User: The target is the transcriptional regulator MraZ from Algoriphagus.

Target sequence: MFNSQYDAKLDPKGRLVLPSKIKSAIPEANGATLMLRMAEDKCLALYPMVEYKKLENQIKSLNINNPEQRMLQRSFFNSIVEVELDNAGRLLIPKLYQTYAGLEKDVVVVGMGTRIELWNPESYLKNIIVDPADLSSLMEKYLS

Starting nanobody, numbered sequentially along the chain: EVQLVESGGGLVQAGGSLRLSCVASGINSNIKIAAWYRQPPGNERDWVATIRRSVTVYADSVKGRFTVSRDNAKNTLYLQMNSLEPEDTATYYCWDLDRLIWGQGTLVTVSS

Co-folded model of the target and the binder:
Amino acid sequence: MFNSQYDAKLDPKGRLVLPSKIKSAIPEANGATLMLRMAEDKCLALYPMVEYKKLENQIKSLNINNPEQRMLQRSFFNSIVEVELDNAGRLLIPKLYQTYAGLEKDVVVVGMGTRIELWNPESYLKNIIVDPADLSSLMEKYLS
Amino acid sequence: EVQLVESGGGLVQAGGSLRLSCVASGINSNIKIAAWYRQPPGNERDWVATIRRSVTVYADSVKGRFTVSRDNAKNTLYLQMNSLEPEDTATYYCWDLDRLIWGQGTLVTVSS
């Protein structure tokens, strides 16, 4: 279960060291492979294999005879790639993915329950709810 | 626990400037993510700006006129308000997002 937000650096080769608390929350059985996706809101999502398989199964259940659903399925699989944690806990983020999410030297690493997100710092601040009253209102709307 | 205290409010004429301070005190009082809000008289609280490390985002209504800065050694956030307008009249609050705590607020009145 991933939570909280952390600072990380992207080096000139495009490598990023996962924060230790995020790395330790990856299931031991997962091994070194994670799935990196171009996510909604112009961030990157990073999944352990168990969580990726759940999402993959949902996408595979779309009706391929429906043009909109077929386009979604194609776009989903085109926007995802395997990445490997090295012995130092680093991931190589492909350049196309860096450009998509606007990643530069500073990256915000966010725990989102079942996935990890990688954000441009300014974009992150534009995509969180800061007012607790707004948060409470939305929680009641969607979790009641 | 951590306490936030705003100061620097007062009466100022339109076109003027004020600098507000938000001082954090208490054990482990370092601010990680914070925001400035304002509540105009008789109205809902409005977001003004959010800061994390050295990155700040602003509400459109204050962009270019207001600047957030911080002094980590003093655990203090600042809101520099320039070119003030009567519509900026409000009680200004700082908000620590990490700890979910508010300051008590400081009143800014902008006269025309």

Reply: All structures and binding outcomes here are computed predictions, not laboratory measurements.

User: Any binding penalty from giving the nanobody valine in place of Ile33, glycine in place of Arg52, threonine in place of Val55 and phenylalanine in place of Leu97?

Reply: Yes, a predicted penalty. These substitutions span all three binding loops, CDR1 to CDR3. Neither version has a reliable pose, so contacts cannot explain it. The starting nanobody remains the baseline.

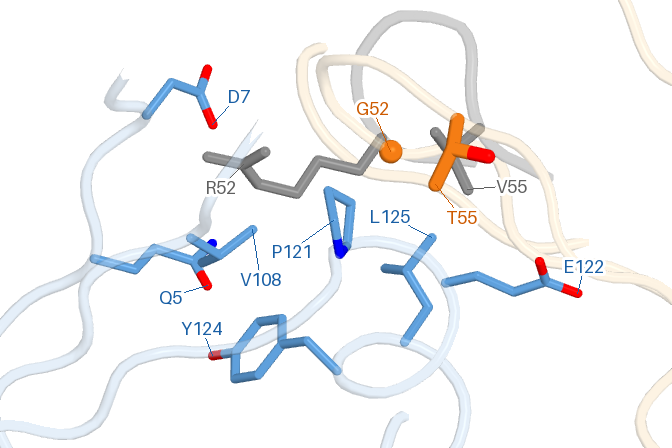
Binder Gly52 and Thr55 with target Asp7, Pro121 and Leu125; close-ups show old side chains gray, new ones orange and target residues blue. In every panel, a dashed line is a polar contact in that particular model; the description keeps to bonds found in a majority of the models.

User: Would threonine in place of Arg52, alone, bind better or worse than the baseline?

Reply: Worse, by prediction. CDR2 loses a long, positively charged side chain, which may matter, though the pose stays uncertain.

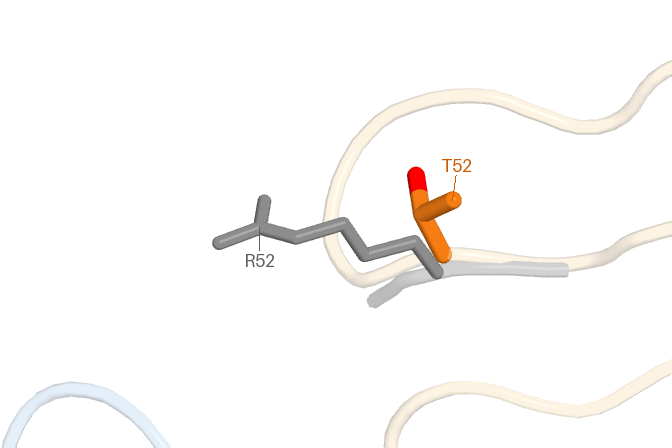
Threonine in place of Arg52, with the old binder overlaid on the new pose and no target residue close enough to draw.

User: Should I expect a boost from tyrosine in place of Arg52 and phenylalanine in place of Trp95?

Reply: No, expect a decline. CDR2 trades a charge for a ring, and CDR3 loses a hydrogen-bond donor. Without a dependable pose, neither can be singled out.

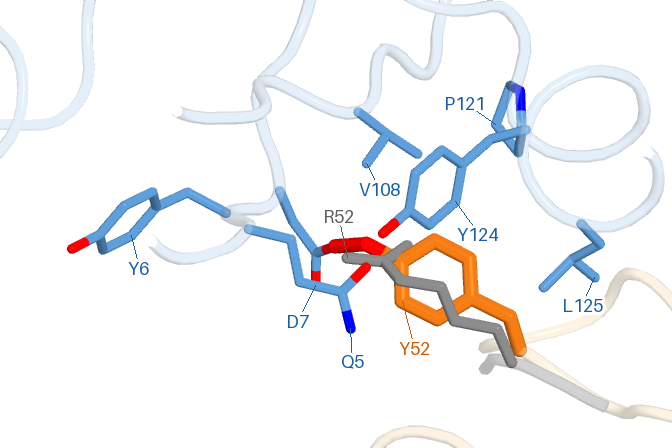
Binder Tyr52 with target Gln5, Asp7 and Tyr124.

User: Is the binder better with valine in place of Ala35, threonine in place of Ile51, histidine in place of Arg52 and phenylalanine in place of Leu97?

Reply: No, it is predicted to be poorer. Histidine is shorter than arginine and usually uncharged, but no trustworthy contacts separate its effect from the others.

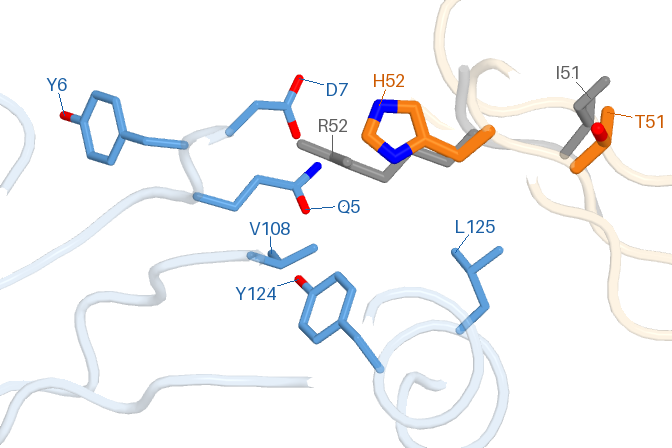
Binder His52 and Thr51 with target Gln5, Asp7 and Tyr124.

User: Is it bad news to put valine in place of Ile33, asparagine in place of both Thr50 and Arg52, and tyrosine in place of Arg53?

Reply: Yes, for predicted binding. CDR2 gives up two positive charges, and the design's position on the target remains unresolved.

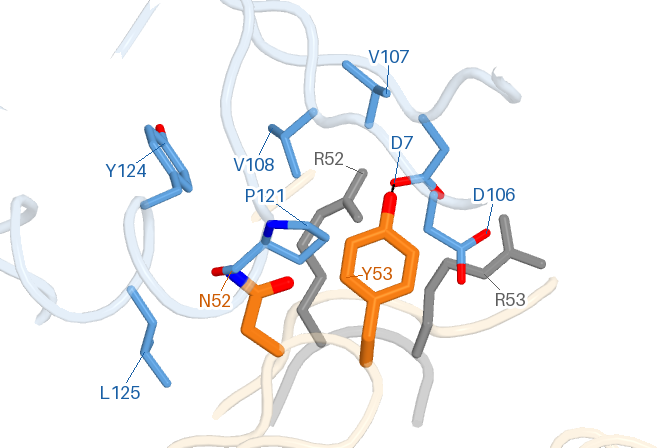
Binder Asn52 and Tyr53 with target Asp7, Val108 and Tyr124.

User: Any penalty from leucine in place of Ile51, tyrosine in place of both Arg52 and Leu97, and asparagine in place of Arg53?

Reply: Yes, a computed penalty, again without a settled pose. Every design so far removes Arg52, which hints at its value.

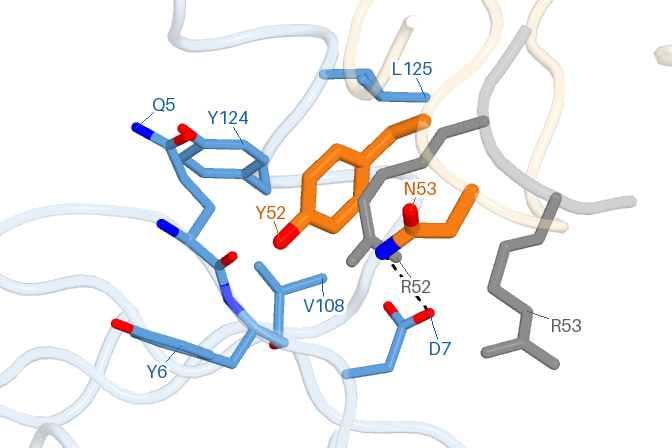
Binder Tyr52 and Asn53 with target Gln5, Asp7 and Tyr124.

User: Would phenylalanine in place of Ile33 and alanine in place of Val57 bind better or worse?

Reply: Worse, in the model, even with Arg52 intact. One hydrophobic side chain grows and another shrinks, but the pose is too uncertain to explain the loss. The baseline is still the start.

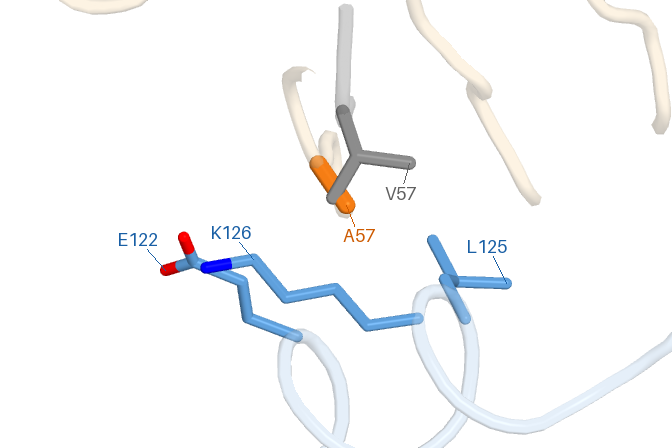
Binder Ala57 with target Glu122, Leu125 and Lys126.

User: Should I expect valine in place of Thr50 to boost binding?

Reply: Yes, a boost is predicted. A credible pose emerges, with this CDR2 valine resting against the target's Leu125, on a helix, and Val130, in a loop. Valine resembles threonine in shape but has a methyl for the hydroxyl, which probably suits these nonpolar neighbors. This becomes the baseline.

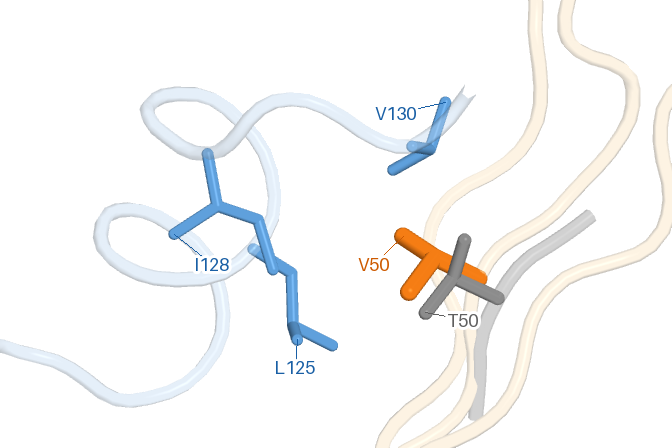
Binder Val50 with target Leu125, Ile128 and Val130.

User: Is the binder better with serine in place of Arg52 and glutamate in place of Leu97?

Reply: No, it is predicted to be far poorer, and no clear pose survives. In the baseline, Arg52 forms a salt bridge with the target's Asp7, hydrogen-bonds to Gln5 and lies against Val108, Tyr124 and Leu125. Serine has neither that reach nor that charge. The binder's Leu97 touches target Val130, an unlikely partner for glutamate. Either substitution could be responsible.

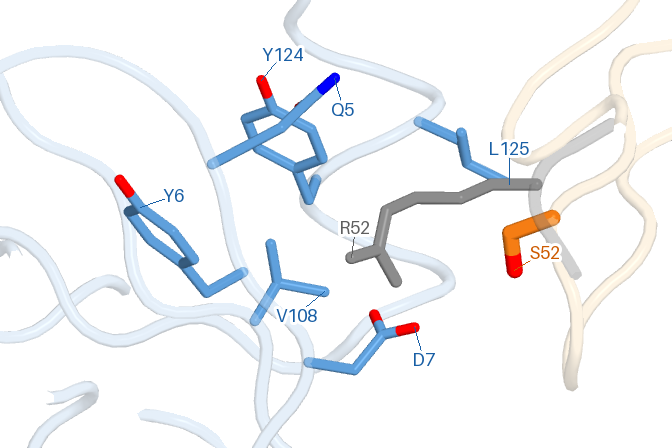
Binder Ser52 with target Gln5, Asp7 and Tyr124.

User: Is it bad news to put methionine in place of Ala34, threonine in place of Val55, asparagine in place of Asp98 and arginine in place of Leu100?

Reply: No, the prediction is good news, and all four enter the baseline. Thr55 keeps valine's contacts with the target's helical Pro121, Glu122 and Leu125. Met34, like alanine, makes no lasting contact, while positions 98 and 100 still only graze target Gln5 and Leu135, respectively.

Elsewhere, binder Ile33 gains target Ile128, while the framework's Tyr37 and Trp47 lose their packing against target Pro132 and Val130. No single substitution clearly accounts for the gain.

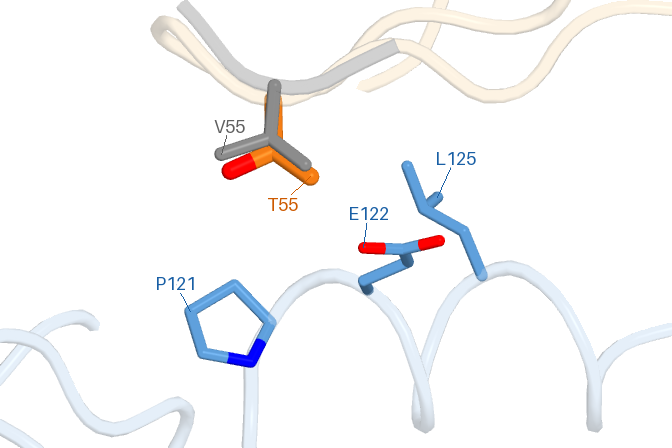
Binder Thr55 with target Pro121, Glu122 and Leu125.

User: Any penalty from serine in place of Val57 and tyrosine in place of Trp95?

Reply: Yes, a large predicted penalty, and the pose becomes unreliable. The baseline's Val57 sits against target Leu125 and Lys126, and its Trp95 meets Pro132 while hydrogen-bonding to the backbone of Val130. Serine offers less nonpolar surface, and tyrosine places its donor differently, so both may contribute.

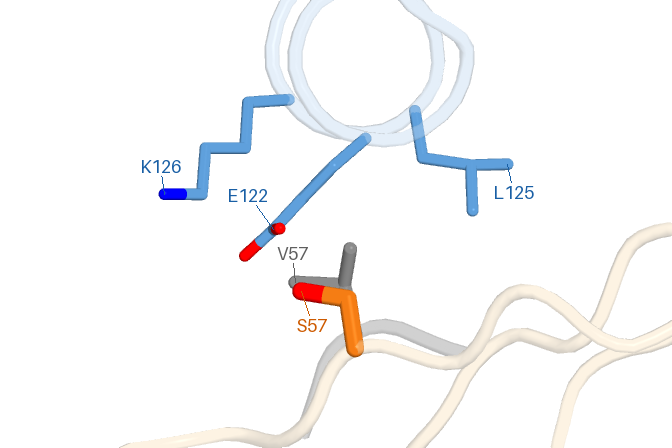
Binder Ser57 with target Glu122, Leu125 and Lys126.

User: Would arginine in place of Lys32, leucine in place of Ile33, asparagine in place of Val50 and serine in place of Thr55 bind better or worse?

Reply: Far worse, by prediction, with no dependable pose. Lys32 has no stable contact to lose, but the other three press against the target's Ile128, Leu125, Val130 or Pro121. Polar asparagine at position 50 is one plausible cause among several.

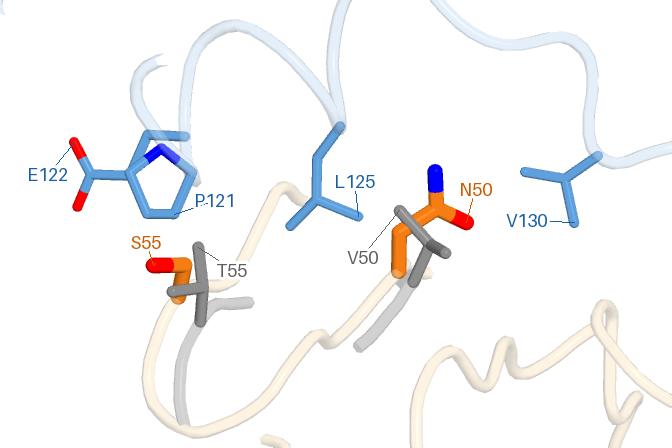
Binder Ser55 and Asn50 with target Pro121, Leu125 and Val130.

User: Should I expect a boost from asparagine in place of Lys32 and alanine in place of Thr56?

Reply: Yes, a boost is expected, and both join the baseline. Neither old residue holds a consistent contact. Now Asn32 in CDR1 brushes target Gln5, and Ala56 in CDR2 brushes Leu125. Such faint touches hardly explain the improvement.

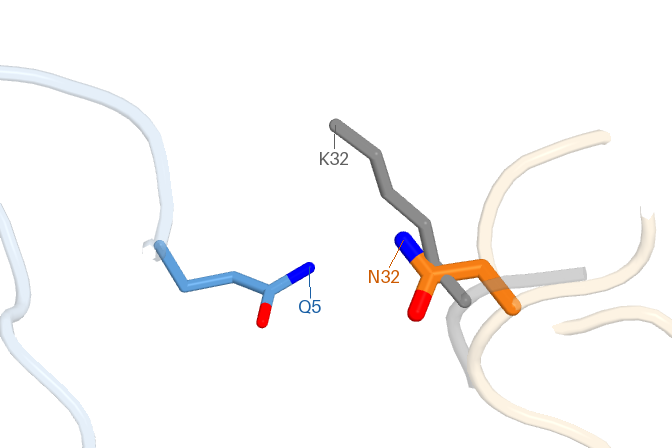
Binder Asn32 with target Gln5.

User: Is the binder better with leucine in place of Asn32, threonine in place of both Val50 and Leu97, and lysine in place of Arg52?

Reply: No, it is modelled as far poorer, and its pose is lost. Two polar threonines replace hydrophobic residues that touch target Val130. Lysine keeps the charge but lacks arginine's flat, multi-donor tip, which may be needed to engage target Asp7 and Gln5 together. The individual effects cannot be separated.

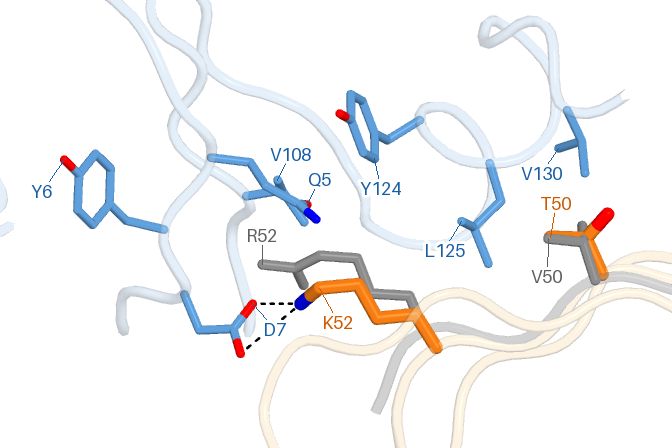
Binder Lys52 and Thr50 with target Gln5, Asp7, Leu125 and Val130.

User: Is leucine in place of Ile33, alone, bad news?

Reply: Yes, very bad news for predicted binding. Both side chains touch target Ile128, and binder Trp47 even regains Val130, so the contacts do not explain the drop. Isoleucine's exact shape may matter to how CDR1 sits.

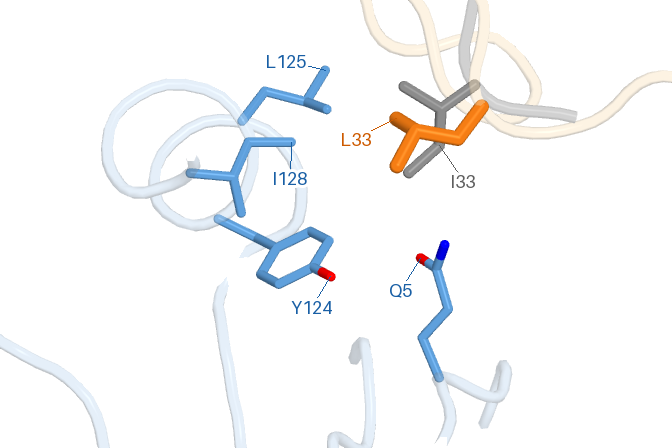
Binder Leu33 with target Gln5, Tyr124, Leu125 and Ile128.

User: Any penalty from glycine in place of Asn30 and threonine in place of Ser54?

Reply: None; it is a predicted bonus, and both are kept. Neither position touches the target consistently, before or after. However, binder Ile31 gains a backbone hydrogen bond to target Gln5 and packs against Tyr6, and Ile33 also reaches Gln5. Binder Tyr37 loses its hydrogen bond to the Val130 backbone. Flexible glycine may let CDR1 settle against the target's strand, though Thr54 could also contribute.

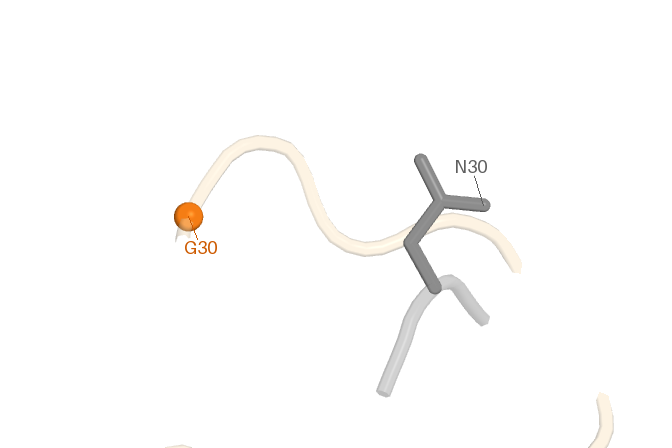
Glycine in place of Asn30, with the old binder overlaid on the new pose and no target residue close enough to draw.

User: Which design is best overall?

Reply: That last one, predicted to bind far better than the start, with moderate confidence in its interface. It carries Gly30, Asn32, Met34, Val50, Thr54, Thr55, Ala56, Asn98 and Arg100.

Final sequence: EVQLVESGGGLVQAGGSLRLSCVASGINSGINIMAWYRQPPGNERDWVAVIRRTTAVYADSVKGRFTVSRDNAKNTLYLQMNSLEPEDTATYYCWDLNRRIWGQGTLVTVSS

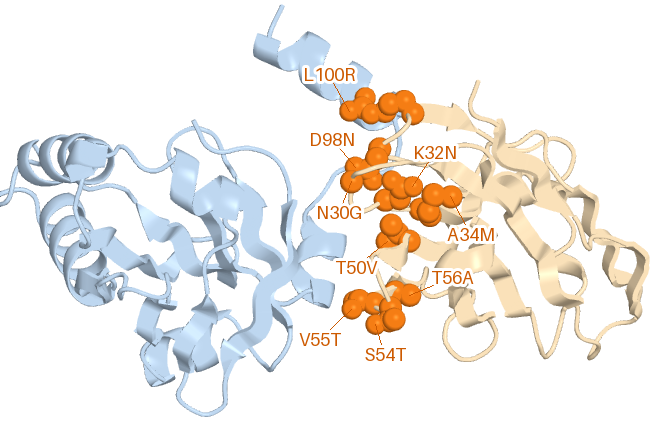
The final complex, with the target pale blue, the binder pale orange and side chains that differ from the start as orange spheres.

User: What does this target want from a binder?

Reply: The predictions favor positive charge beside the target's Asp7. Binder Arg52 and Arg53 both form salt bridges there, and Arg52 also hydrogen-bonds to target Gln5 and the Tyr6 backbone.

They also favor close nonpolar packing: binder Val50 against target Leu125 and Val130, Leu97 against Val130, Ile33 against Ile128, and compact Thr55 and Val57 along the helix. Binder Ile31 lies against target Gln5 and Tyr6. Aromatic residues cover the target's Val130 to Pro132, with binder Trp95 and Tyr37 hydrogen-bonding to the backbone and Trp102 resting on Pro132.

The predictions argue against replacing Arg52, putting leucine at position 33 or making position 50 polar. Shrinking Val57, replacing Trp95 and making Leu97 polar also look unfavorable, though those substitutions appear only alongside others.